Substitutions in a nanobody designed against a Streptomyces serine protease inhibitor

The target is a serine protease inhibitor from Streptomyces, or possibly one domain of it: MTTLEETMDEKSEWPELTGTSAEEAREHIRAEFPEIAVHVVPEGSMVTMDFNERRVRLFVKDGRVARPPRRG

The starting nanobody, numbered sequentially along the chain, is: EVQLVESGGGLVQAGGSLRLSCAASGSIVSDSITGWYRQAPGKQRVVVASILPSGSIKYSNSVKGRFTISRDNAKNTVYLQMNSLKPEDTAVYYCWLIDEFGELYWGQGTQVTVSS

Backbone model:
Amino acid sequence: MTTLEETMDEKSEWPELTGTSAEEAREHIRAEFPEIAVHVVPEGSMVTMDFNERRVRLFVKDGRVARPPRRG
Amino acid sequence: EVQLVESGGGLVQAGGSLRLSCAASGSIVSDSITGWYRQAPGKQRVVVASILPSGSIKYSNSVKGRFTISRDNAKNTVYLQMNSLKPEDTAVYYCWLIDEFGELYWGQGTQVTVSS
Repeated sequence: MTTLEETMDEKSEWPELTGTSAEEAREHIRAEFPEIAVHVVPEGSMVTMDFNERRVRLFVKDGRVARPPRRG
Repeated sequence: EVQLVESGGGLVQAGGSLRLSCAASGSIVSDSITGWYRQAPGKQRVVVASILPSGSIKYSNSVKGRFTISRDNAKNTVYLQMNSLKPEDTAVYYCWLIDEFGELYWGQGTQVTVSS
């Protein structure tokens, strides 16, 4: 067992994607974690308070990611 | 129907090299996000390398500098060149593909075993 594989499963935020297009951000996240569900949500929308480690919501304004994407 | 067929696995001594191939049908590799993940017994699968339609490439830190992902669009095939292999690289390697509609596919896998 290697700790590196467990470390890769722990990535939960993508601050580098803030300001990118929604499509670019979706592709980036899926290239790193193919099984993550990526949901595009208008910035300011109300969302559920649940946590889902296999979901990333992209909060988008004017076609661009407005906040650092994160699992949840 | 998208089908992915991996080949090229085997037994190799530490420090050795292997080249994995993934022949795809039913989807176009150059229009897809493609990559490789591996799964050791009892472990979660982890992505080791991926290539975007644009040609941008990503590697996990554990394989960066040792593995090279590439594709041959004319043959609709994705490759993983694995150099400087270590026992911790032992796993079943699967190629995977996400088509232009966001659907994920993967193959049956090919075993790579690296002996010390």

All structures and binding outcomes described here come from computation, not from measurement.

The first step, Ile33Val, is predicted to diminish binding. In the starting design, this CDR1 isoleucine rests against Glu27 and Ala31 in a helix of the target. The variant has no reliable pose, so its contacts cannot be read, but valine is a methylene group shorter and may not reach the helix as well. The starting design remains the incumbent.

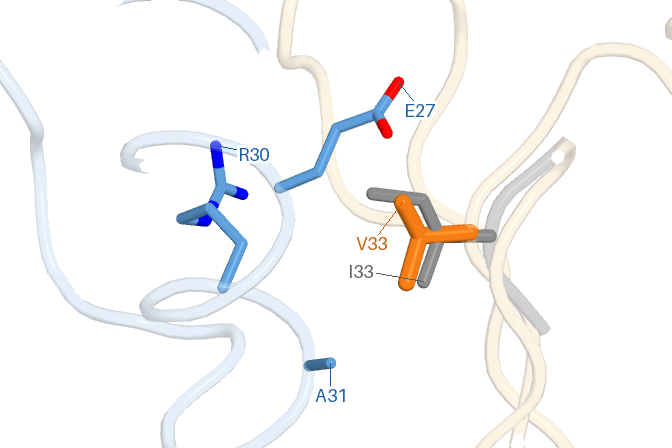
Ile33Val beside target Glu27, Arg30 and Ala31, with the old side chain in gray, the new one in orange and target residues in blue. These views use one predicted model apiece and draw its polar contacts as dashes; the description keeps to bonds found in a majority of the models.

With Ser50Asn + Leu52Arg, predicted affinity falls. Both positions lie in CDR2 and meet target Ala31: Ser50 touches it and hydrogen-bonds to its backbone, while Leu52 supplies nonpolar contact. The variant cannot be placed with confidence. Larger polar side chains may fit poorly around so small and hydrophobic a residue, although the two substitutions cannot be judged separately here.

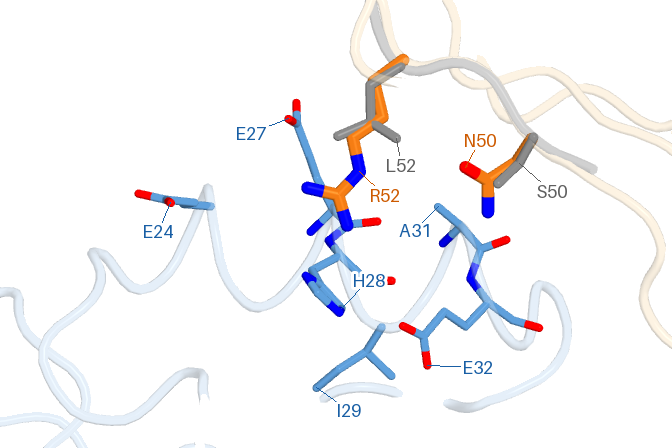
Ser50Asn + Leu52Arg, laid onto the earlier design's pose, with target Glu24, Glu27, His28, Ile29, Ala31 and Glu32.

Leu52His on its own is predicted to be deleterious. The leucine that lies against target Ala31 gives way to a flat, polar ring, and no dependable binding mode emerges. Together with the arginine variant, this suggests that the methyl group of Ala31 is better served by an aliphatic neighbor.

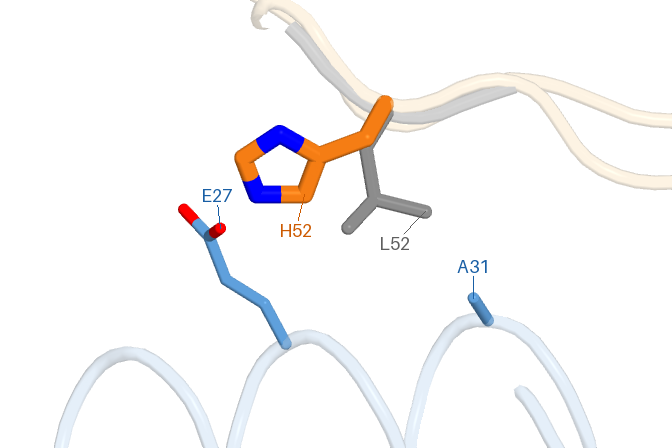
Leu52His, laid onto the earlier design's pose, with target Glu27 and Ala31.

In CDR3, Leu104Val lowers predicted affinity. Leu104 lies against Pro34 and Glu35, in the target loop that follows the helix, whereas the variant's placement is uncertain. Valine is still hydrophobic, but it is shorter and branches closer to the backbone, so its shape may suit this loop less well.

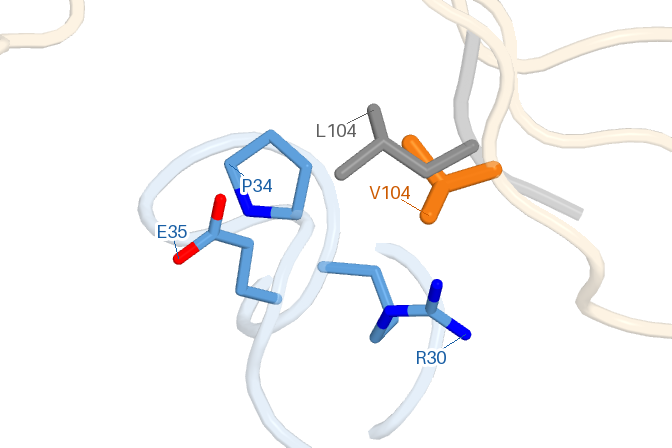
Leu104Val with target Arg30, Pro34 and Glu35.

The CDR2 pair Pro53Ser + Ile57Thr is predicted to boost binding. Pro53 only grazes target Glu27, whereas Ser53 forms a hydrogen bond with it. Proline has no hydrogen-bond donor, so serine is a more natural partner for an acidic residue. Position 57 makes no persistent contact with the target as either isoleucine or threonine. The new bond is a plausible source of the gain, but neither substitution is tested alone. Both are carried forward in the new incumbent.

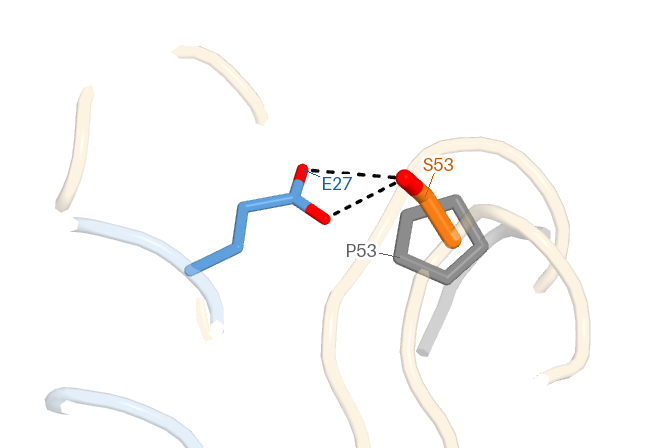
Pro53Ser with target Glu27.

Predicted affinity falls with Lys58His + Leu104Ile. In the incumbent, Lys58 of CDR2 hydrogen-bonds to target His28, forms a salt bridge with Glu32, and lies against both of these and Ala31. Leu104 still covers target Pro34 and Glu35. The variant yields no trustworthy pose. Histidine is shorter than lysine and mostly uncharged, while isoleucine shares the early branching of valine, so either substitution could be responsible.

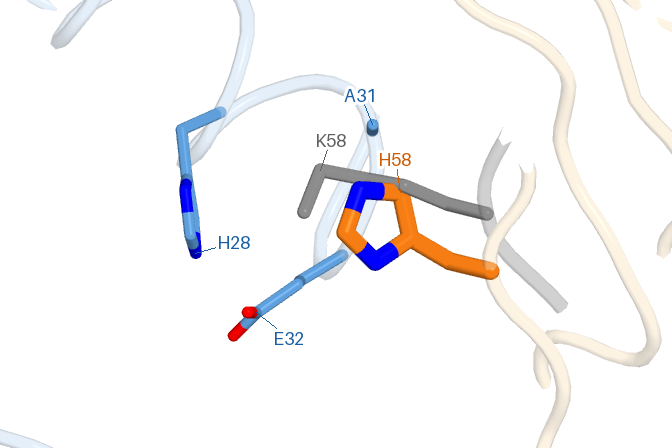
Lys58His with target His28, Ala31 and Glu32.

Ser50Thr is predicted to diminish binding. Like serine, threonine touches target Ala31 and hydrogen-bonds to its backbone. The losses occur elsewhere: the nanobody's Tyr37 no longer meets target Pro34, Leu52 parts from Ala31, and Ser53 loses its hydrogen bond to Glu27. The added methyl group may shift how the nanobody sits, preserving the local interaction at the expense of those around it.

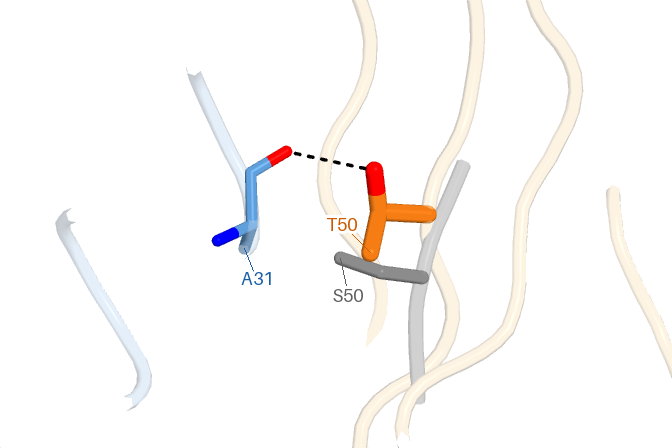
Ser50Thr with target Ala31.

The next step, Trp96Ser, is predicted to be deleterious. This CDR3 tryptophan spans target Ala31 and Pro34, covering nonpolar surface where the helix gives way to the loop. With serine, the complex is not confidently modelled. A small hydroxyl side chain would presumably leave bare much of what the indole ring covers.

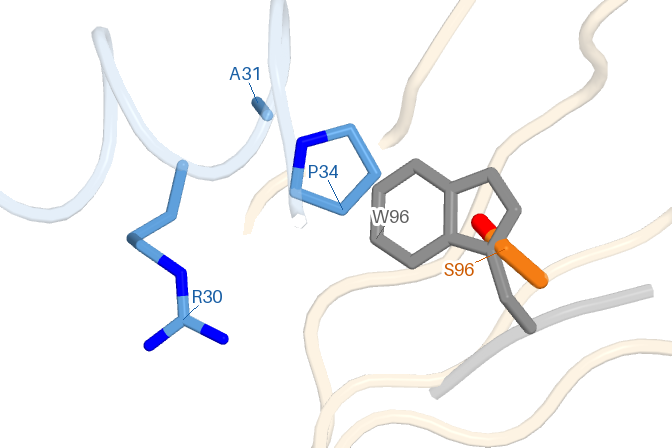
Trp96Ser with target Arg30, Ala31 and Pro34.

Ser53His is predicted to be roughly neutral. Histidine keeps a hydrogen bond to target Glu27, adds a backbone hydrogen bond, and also rests against that residue. The contacts do not explain why this richer set of interactions brings no clear gain. The position appears to accept hydrogen-bonding side chains of quite different sizes, and the incumbent keeps Ser53.

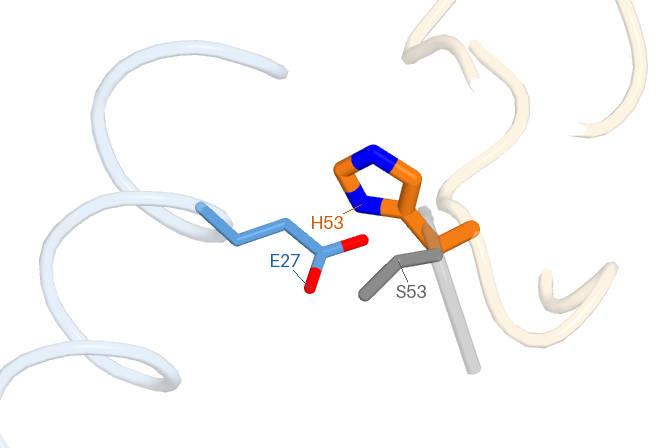
Ser53His with target Glu27.

Lys58Gln + Ile98Tyr causes predicted affinity to fall sharply. Lys58 normally engages target His28, Ala31 and Glu32, and Ile98 of CDR3 lies against target Arg30 and Pro34. No reliable pose is found for the variant. Glutamine can hydrogen-bond but cannot form the salt bridge to Glu32, and tyrosine may be too bulky for the space that isoleucine fills. The share of each in the loss is unknown.

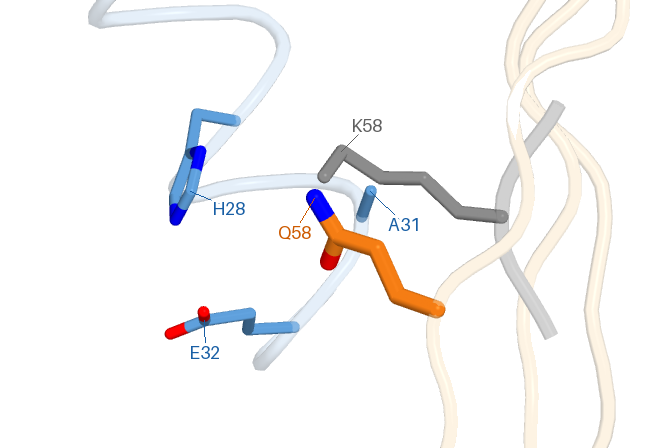
Lys58Gln with target His28, Ala31 and Glu32.

Lys58His + Trp96Glu is predicted to be strongly deleterious, and leaves the binding mode unresolved. It replaces both the lysine that pairs with target Glu32 and the ring that covers target Ala31 and Pro34. A carboxylate at position 96 would probably be ill suited to that nonpolar patch, especially with target Glu32 and Glu35 nearby, but this step does not separate its effect from that of the histidine.

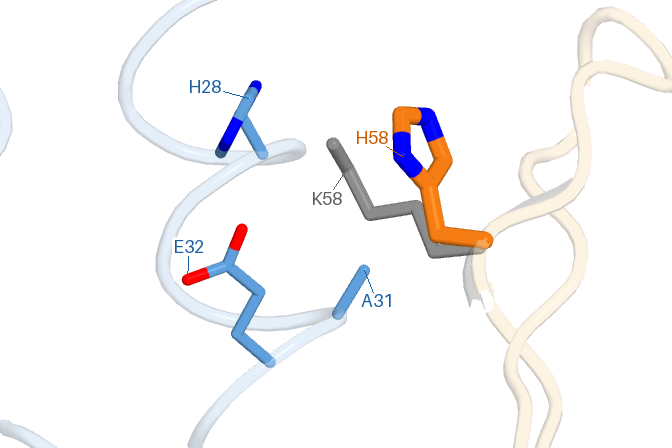
Lys58His, laid onto the earlier design's pose, with target His28, Ala31 and Glu32.

The single substitution Trp96Lys is predicted to diminish binding greatly. The tryptophan's contacts with target Ala31 and Pro34 have no dependable counterpart, since the variant's pose is uncertain. Variants with a small polar, an acidic or a basic residue here all fare worse. The likely requirement is therefore a broad nonpolar face, which a positive charge cannot replace even on an acidic target.

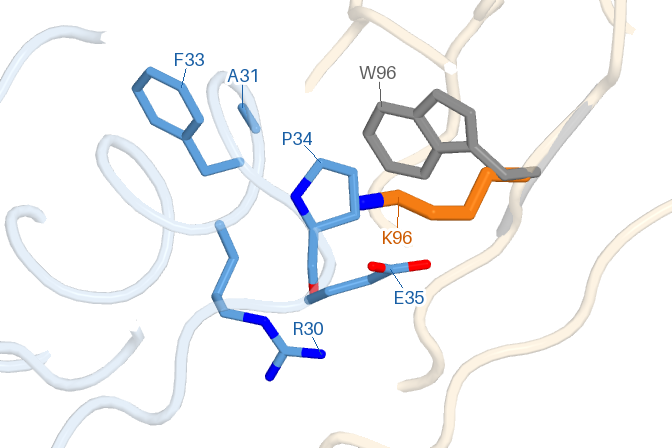
Trp96Lys, laid onto the earlier design's pose, with target Arg30, Ala31, Phe33, Pro34 and Glu35.

With Gly102His in CDR3, predicted affinity rises. Glycine contributes only a backbone hydrogen bond to target Arg30. Histidine retains that bond and lays its side chain against target Arg26, one helical turn away. The gain probably comes from extending the interface along the helix while preserving the existing backbone interaction. His102 joins Ser53 and Thr57 in the incumbent.

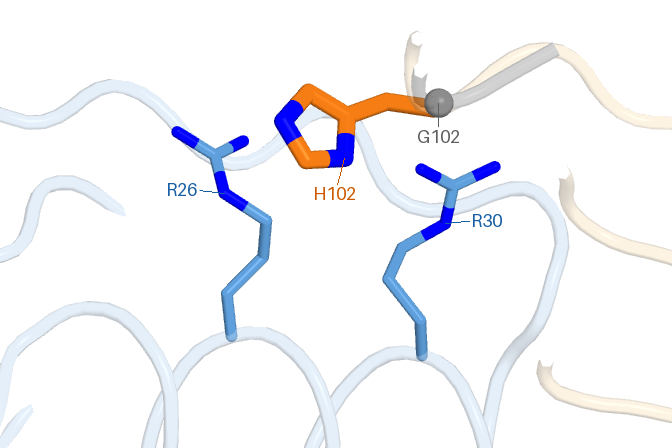
Gly102His with target Arg26 and Arg30.

Tyr59Met + Ile98Glu is predicted to diminish binding severely, and the variant cannot be positioned reliably. Tyr59 of CDR2 has no lasting contact with the target, whereas Ile98 meets target Arg30 and Pro34. Glutamate might seem a good partner for the arginine, but it gives up a hydrophobic surface that suits the proline and the arginine's aliphatic stem. That is the more obvious explanation, though an indirect effect of Tyr59Met is not excluded.

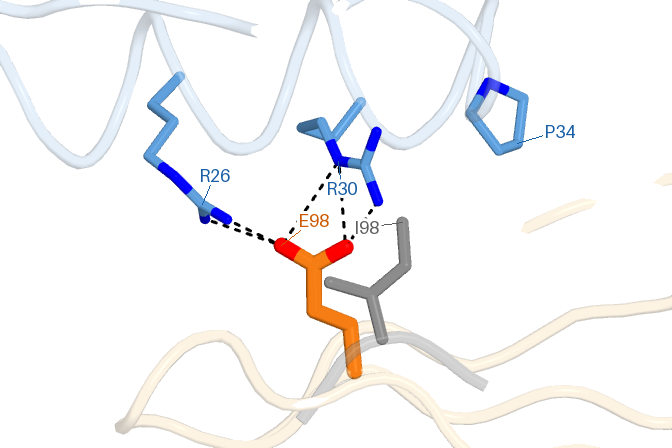
Ile98Glu with target Arg26, Arg30 and Pro34.

A large fall in predicted affinity follows Ser50Asp + Ile98Leu, again without a credible pose. Ser50 hydrogen-bonds to the backbone of target Ala31, and aspartate would replace its hydroxyl with a larger, negatively charged group near an acidic surface. Leucine keeps the size and hydrophobicity of Ile98 but would present a different shape to target Arg30 and Pro34. Either or both may contribute.

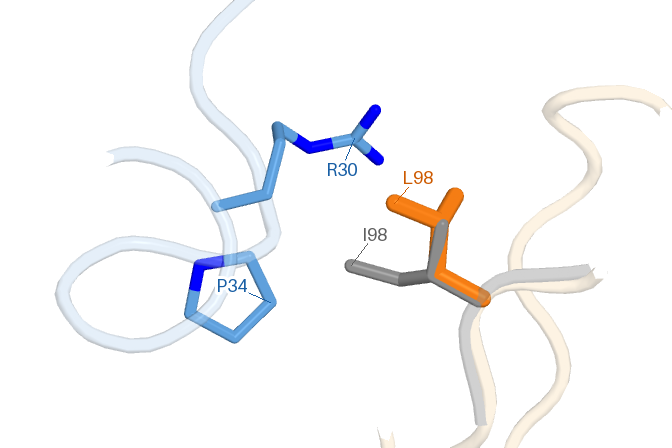
Ile98Leu, laid onto the earlier design's pose, with target Arg30 and Pro34.

Ser56Ile in CDR2 is predicted to be beneficial. Serine makes no consistent contact with the target, while isoleucine reaches target His28 and rests against it. The nanobody's Leu52 now meets His28 as well, and His102 gains a hydrogen bond to target Glu23. The larger nonpolar side chain may cover the histidine ring and help settle the nanobody along the helix. This variant becomes the incumbent.

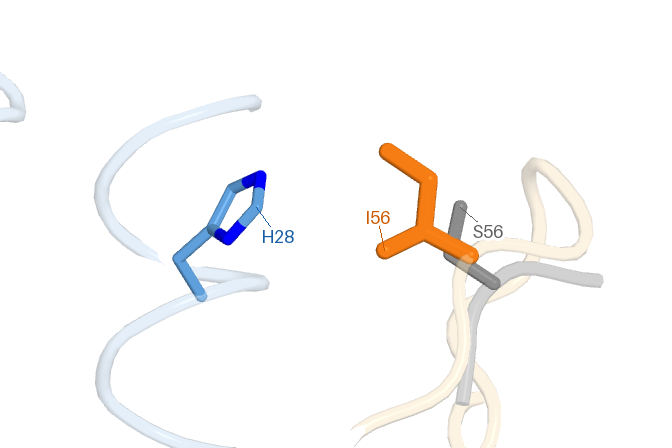
Ser56Ile with target His28.

The best design overall thus carries Pro53Ser + Ser56Ile + Ile57Thr + Gly102His. Its predicted binding is far better than that of the starting design, although the modelled interface is only moderately certain. Its sequence is: EVQLVESGGGLVQAGGSLRLSCAASGSIVSDSITGWYRQAPGKQRVVVASILSSGITKYSNSVKGRFTISRDNAKNTVYLQMNSLKPEDTAVYYCWLIDEFHELYWGQGTQVTVSS

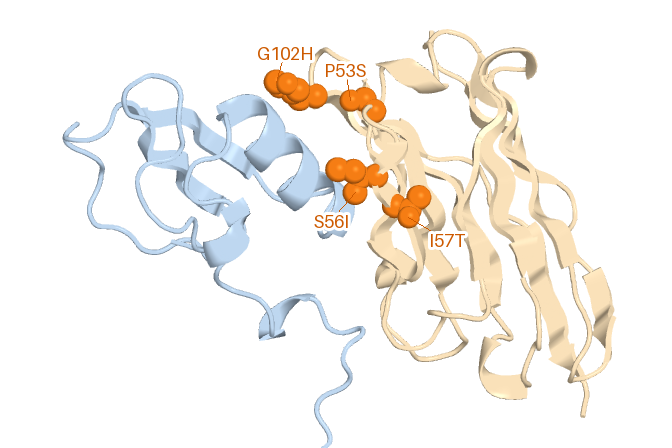
The whole final complex, with the target in pale blue, the nanobody in pale orange and the side chains that differ from the start as orange spheres.

For this target, the predictions favor a nonpolar center built around its Ala31 and Pro34. On the nanobody, that means a large aromatic residue at Trp96, aliphatic side chains at Ile33, Leu52, Ile98 and Leu104, and a small hydroxyl at Ser50 for the backbone of Ala31. Framework residues Tyr37, Val47 and Trp106 complete the contact with target Pro34 and Glu35, though none of them is varied.

Around that center, the predictions favor side chains matched to the exposed face of the target helix: a hydrogen-bond donor at position 53 for Glu27, isoleucine at 56 for His28, a long cation at 58 for His28 and Glu32, and histidine at 102 for Arg26 and Glu23, with its backbone bound to Arg30. The evidence for Lys58 and Ile98 is less direct, because they are only ever replaced alongside other residues. The changes to avoid, by these predictions, are polar or charged residues in place of Trp96 or Leu52, shorter side chains at 33 or 104, and added bulk at 50. Even conservative substitutions in the center are predicted to weaken binding, whereas the gains accompany new contacts at its edge.